Tuning a nanobody against a bacterial EF-hand protein

The target is a bacterial EF-hand domain-containing protein: MGAKENILRDIHTLITTKFATTEEAFLNFDKDKDGALNKDEIKDLLKEAGVNGFIRGMVAGEMLKGYDKSGDDTINKQEFNIAISELKRDY

The starting binder is a 120-residue nanobody: QVQLQESGGGLVQPGGSLRLSCAASGSIASENARGWYRQTPGNQRELVATIDSDGTTEYADSLKGRFTISRENAENTVYLQMNSLKPEDTAIYYCKYSQLGPNWEPLDYWGQGTQVTVSS

Modelled complex:
């Protein structure tokens, strides 16, 4: 199992074990309550999921490239929900 | 492939300063993290400082306030400014670049090291 898949599994585990719903998880990391997670907030999520601090910024950048369909350098709630649903299906 | 060239080490008196430089060439990804580590004989390499792709820095607790990491993206260079040097800072200093491979594997590159000696 590759590094990407391990990280995504750790994120899924964090979301499903620490929070009652995906929306609750999103609100926890959306510190400025603007309805979207910026790169810094994604880095915070990765820290909680146990991602190594040295690669955390690079992984956050890759997550934005993969999940930011609107192109505004954030992951909004709809994009987040879709991403979590896809992670569950892959496991 | 990434190649690293370190410079700026040497002999310095206690209380002095040195600035280490590390220039990278080759296939450098737009997102990369850079860092400095040091090693004394018989010990594992220890973290000195890191700077991520966004400029966020992290330092070993014992070195806070004396050392400053910085990066220059246009020249693919990372620096370590070392002030108020003490004999216990004597070590080989290594720079490290990291970038992600296709499956988010860390691709780590290390310099050959530069000696820093702090002695009266």

The site combines greasy and charged surfaces. The target's Phe54 sits in a loop, followed by a helix carrying Met58 and Val59, with Lys39 and Lys43 nearby. The nanobody surrounds Phe54 with Ala33, Thr50, Lys96 and Ser98, meets the lysines with Glu31, Asp52 and Asp54, and rests Leu100 and Trp104 against the target's helices. Its three binding loops are CDR1, CDR2 and CDR3, and numbering is sequential along each chain.

All the structures and binding effects described here come from computational prediction, not from experiments. Each variant is made from, and compared with, the best design so far.

The first variant changes Gly35 to Leu in CDR1 and Asp54 to Ser in CDR2, and is predicted to bind worse. Leu35 reaches the target's Phe54, but the binder's Thr50 and Lys96 lose that ring. Ser54 gives up salt bridges to the target's Lys39 and Lys43, a likely cost of removing the charge.

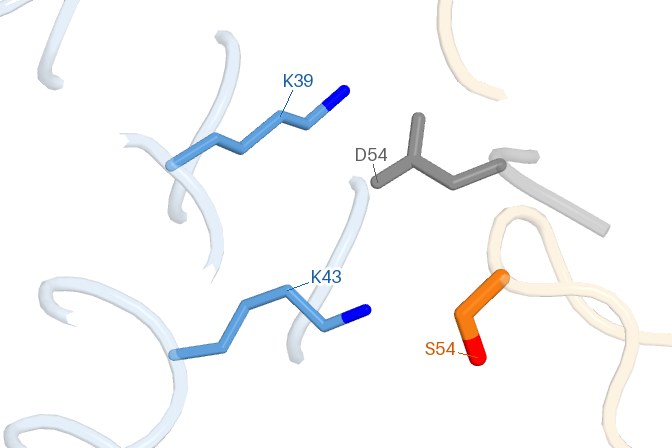
Asp54 to Ser, with the old side chain gray, the new one orange, and the target's Lys39 and Lys43 blue. Throughout, dashed lines are the polar contacts of just the one model drawn; the text goes by what most predictions agree on, which may be fewer bonds.

Changing Asp52 to Thr and Ser53 to Gly in CDR2, with Ser98 to Gln in CDR3, gives a predicted loss. Asp52 had paired with the target's Lys43, and Ser98 lay against its Phe54. The variant cannot be placed reliably on the target, so its new contacts are unknown.

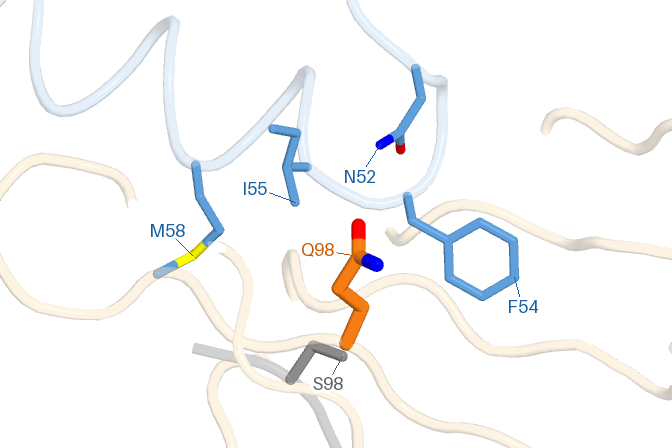
Ser98 to Gln beside the target's Asn52, Phe54, Ile55 and Met58.

Asn32 to Ser with Asn103 to Ser is predicted to be neutral, and is not kept. Position 103, in CDR3, holds its hydrogen bond to the target's Lys4, probably because the bond joins two backbones. The binder's Glu31 loses its salt bridge to the target's Lys39 without evident cost.

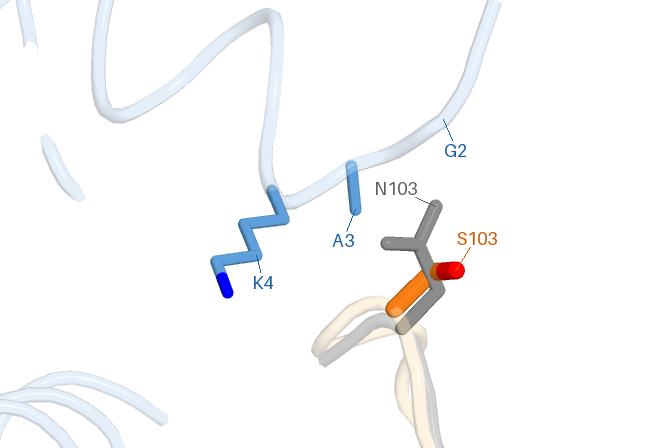
Asn103 to Ser near the target's Gly2, Ala3 and Lys4.

Thr50 to Tyr in CDR2 and Gln99 to Arg in CDR3 bring a predicted gain. Where threonine met only the target's Phe54, the broad tyrosine ring also covers its Gly53, and the binder's Tyr37 joins in on Phe54. Position 99 only grazes the target's Met58 either way, making Tyr50 the likelier contributor. Both edits carry forward.

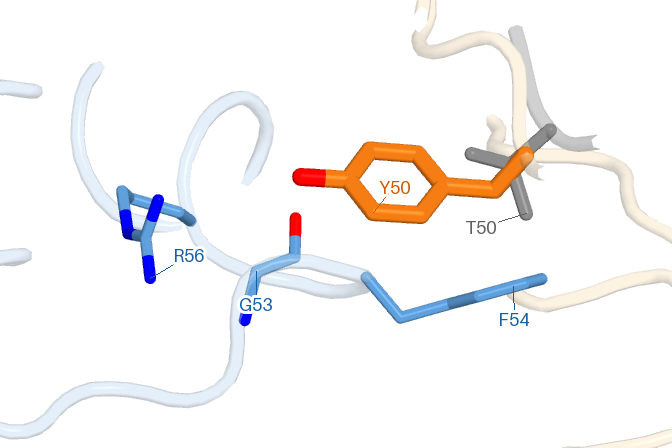
Thr50 to Tyr with the target's Gly53, Phe54 and Arg56.

With three CDR3 edits, Lys96 to Trp, Ser98 to Asn and Asn103 to Trp, the nanobody is predicted to bind far worse. No dependable complex emerges. Lys96 and Ser98 had both bordered the target's Phe54, so crowding there is one possible cause.

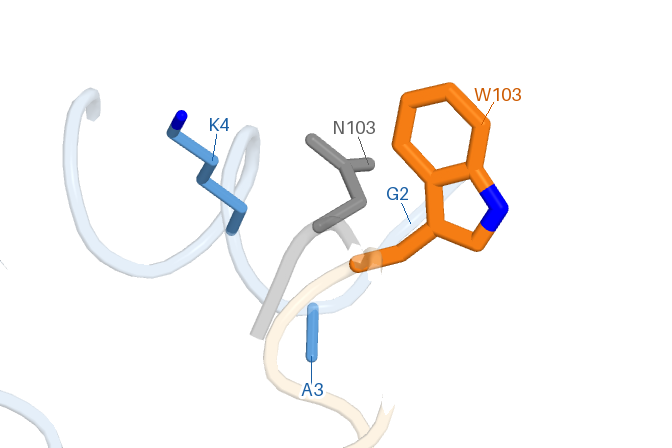
Asn103 to Trp near the target's Gly2, Ala3 and Lys4.

Arg34 to Asn, Leu100 to His and Asn103 to Ser are together predicted to be deleterious. Contacts at 34 and 103 are unchanged. Leu100 had nestled against the target's Ile55, Met58 and Val59, whereas histidine meets Met58 and Glu62. A polar ring probably suits this greasy patch less well.

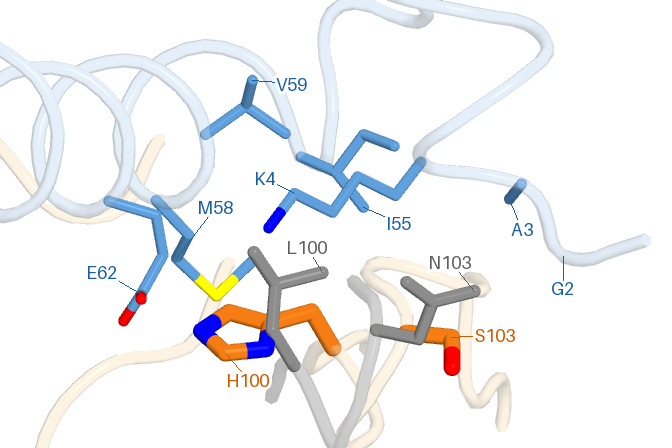
Leu100 to His and Asn103 to Ser, with target residues including Lys4, Ile55, Met58, Val59 and Glu62.

Glu31 to Met plus Asn103 to Asp leaves predicted binding about the same, and neither is adopted. Met31 turns a glancing contact with the target's Met58 into packing, while Asp103 preserves the backbone bond to its Lys4.

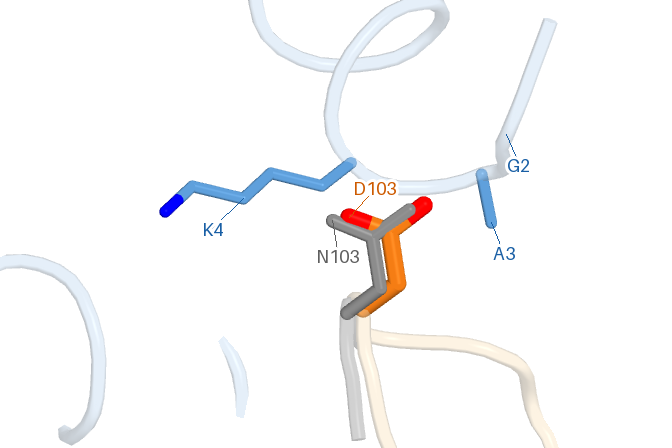
Asn103 to Asp beside the target's Gly2, Ala3 and Lys4.

Glu31 to Asp in CDR1 and Glu58 to Trp in CDR2 are predicted to be beneficial, and both are kept. The shorter Asp31 settles against the target's Met58, as does the binder's Ala33, while Trp58 finds no stable partner. A closer CDR1 fit may outweigh the contacts that the binder's Tyr37 and Leu100 lose with the target's Phe54 and Ile55, respectively.

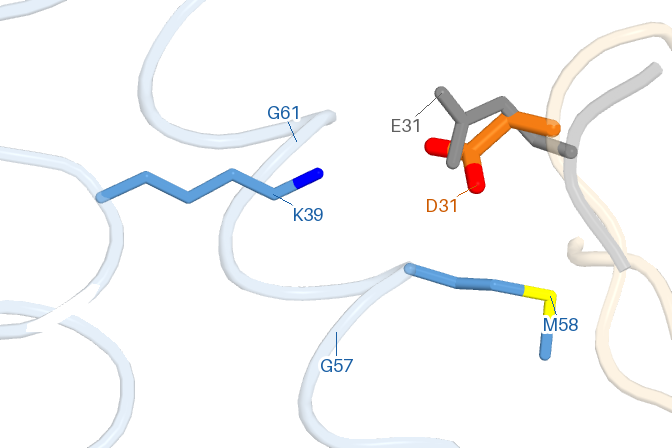
Glu31 to Asp among the target's Lys39, Gly57, Met58 and Gly61.

Changing Tyr50 to Thr and Arg99 to Gln restores two original residues, at a predicted loss. Threonine still touches the target's Phe54 but lacks tyrosine's packing and backbone hydrogen bond at the target's Gly53. Position 99 stays marginal, again suggesting that the ring matters more.

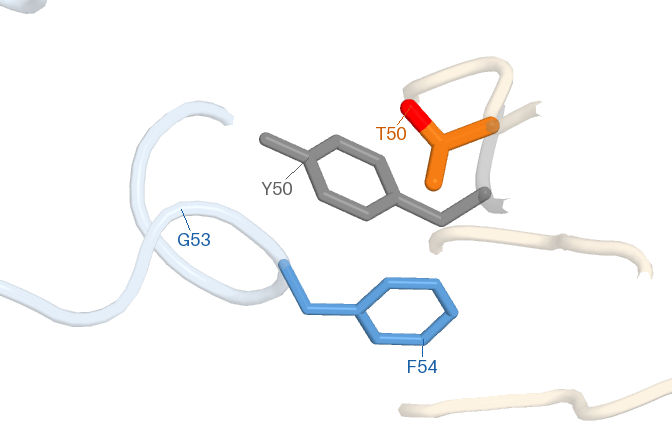
Tyr50 to Thr beside the target's Gly53 and Phe54.

A variant combining Ser30 to Arg, Ala33 to Val and Ser98 to Thr is predicted to bind better. Previously idle, position 30 in CDR1 now forms a salt bridge with the target's Asp73. Val33 keeps contact with the target's Phe54 and Met58, and Thr98 now reaches both, so a little extra bulk may fill gaps. The binder's Asp31 also pairs with the target's Lys39, and Tyr50 bonds to the Phe54 backbone. All three edits enter the best design so far.

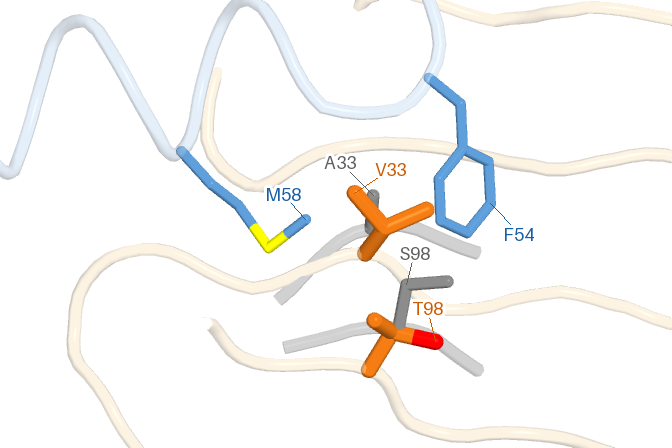
Ala33 to Val and Ser98 to Thr with the target's Phe54 and Met58.

Asp31 to Asn, Asn32 to Ser and Val33 to Thr, all in CDR1, produce a large predicted loss. Asn31 and Thr33 add hydrogen bonds to the target's backbone at Met58 and Phe54, but the salt bridges from binder positions 30 and 31 disappear. Neutral hydrogen bonds seem a poor exchange for those charge pairs.

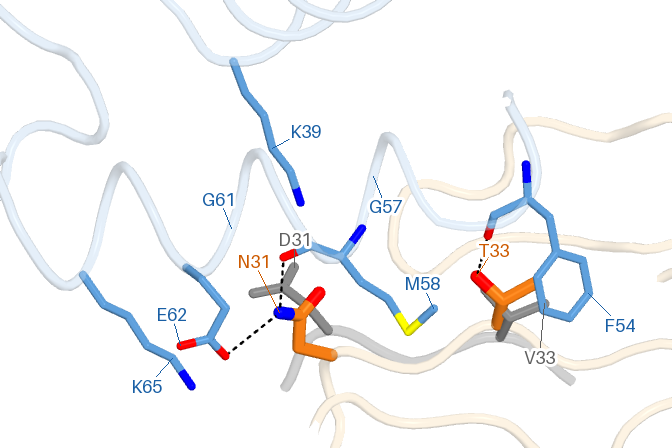
Asp31 to Asn and Val33 to Thr, with target residues including Lys39, Phe54 and Met58.

Thr98 to Gly with Asn103 to Leu is predicted to be strongly deleterious. Leu103 retains the backbone bond to the target's Lys4. Gly98 loses the target's Phe54 and only brushes its Met58, so a cavity or a floppier CDR3 is the likelier explanation.

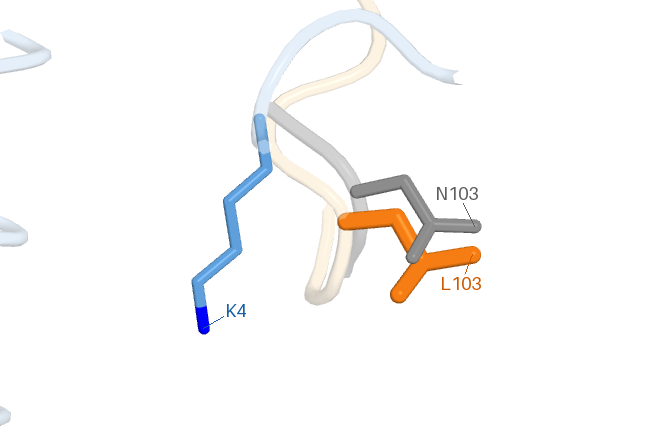
Asn103 to Leu next to the target's Lys4.

After Asp31 to Glu, Asn32 to Val and Val33 to Pro, the design is predicted to bind much worse. Pro33 still meets the target's Phe54 and Met58, but positions 31 and 32 disengage, and Arg30 loses the target's Asp73. The binder's Tyr50 also drops its hydrogen bond. Proline's rigid backbone may distort CDR1.

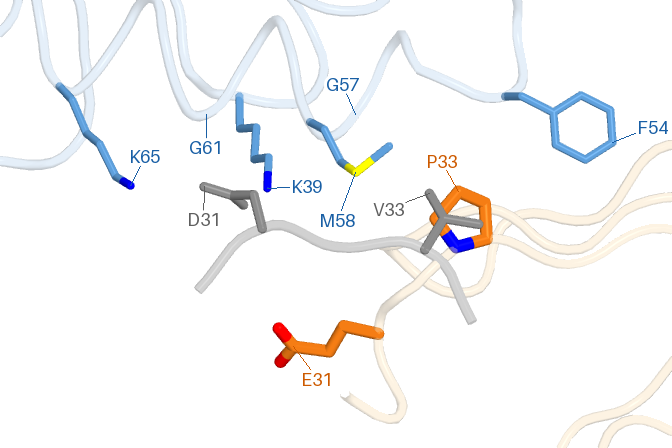
Val33 to Pro and Asp31 to Glu, with target residues including Lys39, Phe54 and Met58.

Val33 to Ile, Asp54 to Glu and Leu100 to Arg cause a steep predicted loss, with no trustworthy arrangement of the two proteins. All three enlarge interface side chains, and arginine puts a charge where leucine lay on the target's Met58 and Val59. Either size or charge could be responsible.

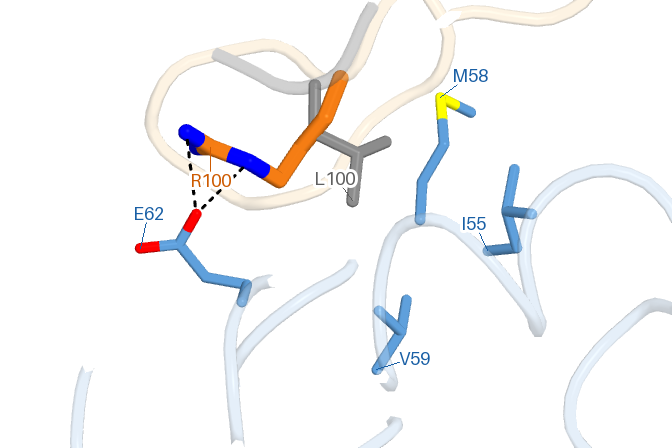
Leu100 to Arg among the target's Ile55, Met58, Val59 and Glu62.

The variant with Arg30 to Tyr and Tyr50 to Val is predicted to bind worse. Tyr30 forfeits the salt bridge to the target's Asp73, and Val50 touches the target's Phe54 without bonding to its backbone. The binder's Trp58 gains contact with that ring while Val33 and Thr98 lose it, suggesting a shifted fit.

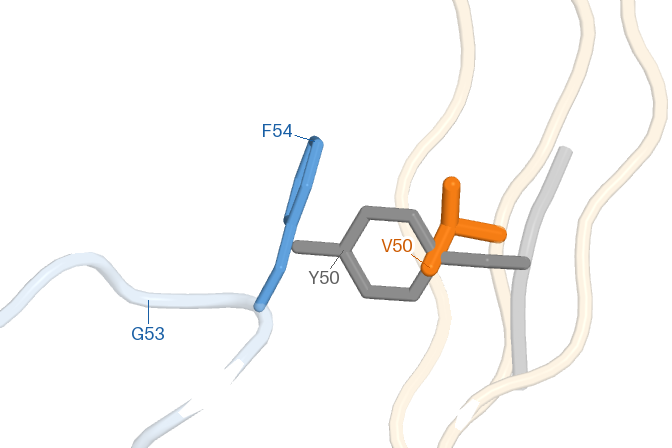
Tyr50 to Val near the target's Gly53 and Phe54.

Asp31 to Glu, Asp52 to Glu and Arg99 to Gly amount to a large predicted loss. Both longer acids keep their salt bridges to the target's lysines, yet Arg30 loses the target's Asp73 and Tyr50 loses its hydrogen bond. Extra length may displace the loops, or glycine may loosen CDR3.

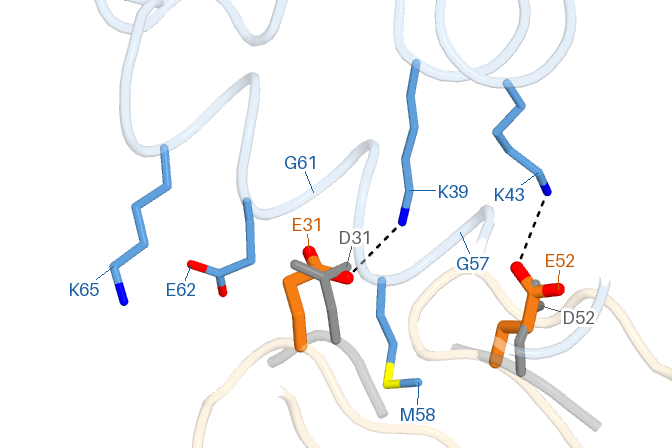
Asp31 to Glu and Asp52 to Glu, with target residues including Lys39, Lys43, Met58 and Gly61.

Pairing Asp54 to Tyr with Leu100 to Arg is predicted to be highly deleterious. The modelled complex is too uncertain to read. The edits remove both an acid facing the target's Lys39 and Lys43 and a hydrophobic partner for its Met58 and Val59, plausibly weakening two anchors at once.

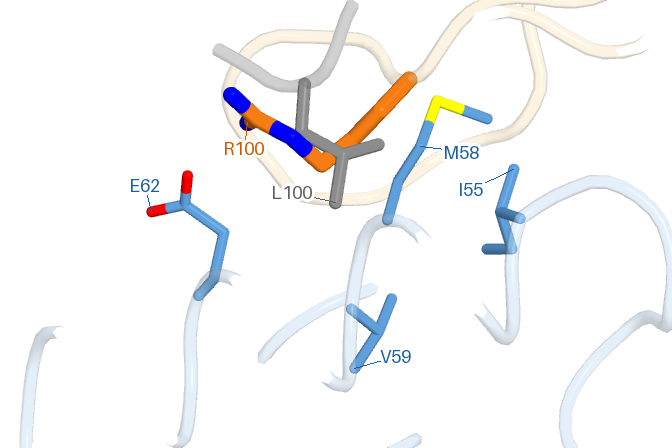
Leu100 to Arg with the target's Ile55, Met58, Val59 and Glu62.

Arg30 to Ser and Tyr50 to Thr yield a predicted loss. Ser30 trades the salt bridge with the target's Asp73 for a hydrogen bond to its Lys65, and the small Thr50 scarcely reaches the target's Phe54. Either change could account for the result.

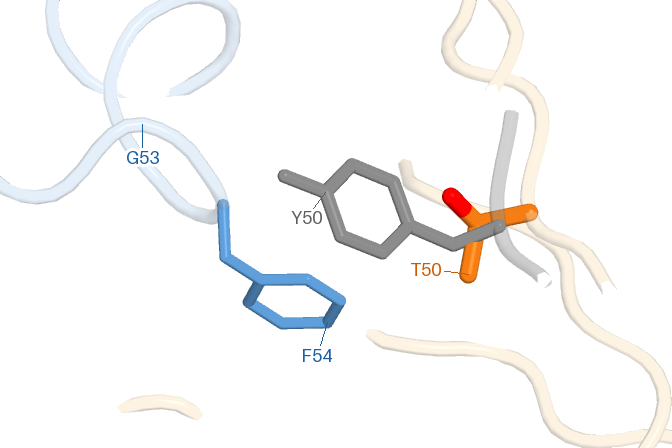
Tyr50 to Thr alongside the target's Gly53 and Phe54.

With Asp54 to Ala and Thr98 to Val, the nanobody is predicted to bind worse. Val98 preserves threonine's packing against the target's Phe54 and Met58. Ala54 loses both target lysines, and the binder's Asp52 also lets go of Lys43, which points to the missing charge.

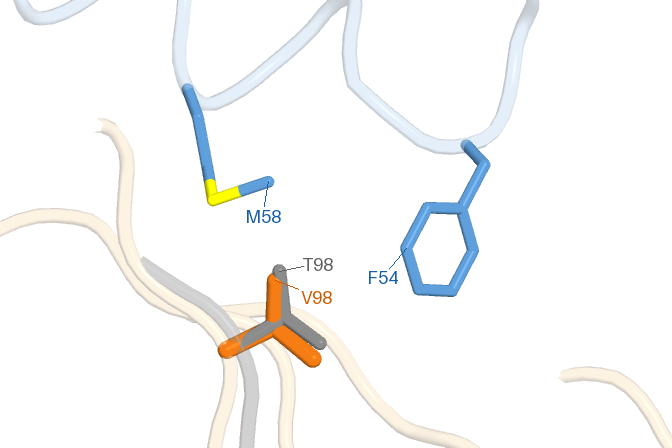
Thr98 to Val beside the target's Phe54 and Met58.

The best design overall carries Arg30, Asp31, Val33, Tyr50, Trp58, Thr98 and Arg99. Its interface is confidently modelled, and it is predicted to bind far better than the start.

Its sequence is: QVQLQESGGGLVQPGGSLRLSCAASGSIARDNVRGWYRQTPGNQRELVAYIDSDGTTWYADSLKGRFTISRENAENTVYLQMNSLKPEDTAIYYCKYTRLGPNWEPLDYWGQGTQVTVSS

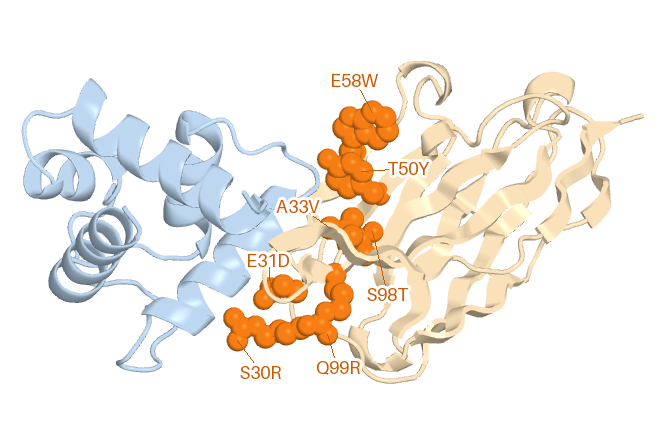
The final complex, with the target pale blue, the binder pale orange, and side chains that differ from the start as orange spheres.

The predictions favor a snug fit around the target's Phe54 and Met58. On the binder, that means tyrosine at 50 for packing and a hydrogen bond, compact branched residues such as Val33 and Thr98, and a hydrophobic Leu100. Trp104 spans the target's Lys4, Ile7, Leu8, Val59, Glu62 and Met63, though no variant tests it. Binder position 103 bonds through its backbone and tolerates serine or aspartate.

Around that core, the predictions favor complementary charges: short acids at binder positions 31, 52 and 54 for the target's Lys39 and Lys43, and arginine at 30 for its Asp73. Because edits always come in groups, each preference is an inference. The predicted losses argue against neutralizing or lengthening those acids, shrinking Tyr50, placing proline at 33, crowding or emptying the space around 98, and putting a polar or charged side chain at 100.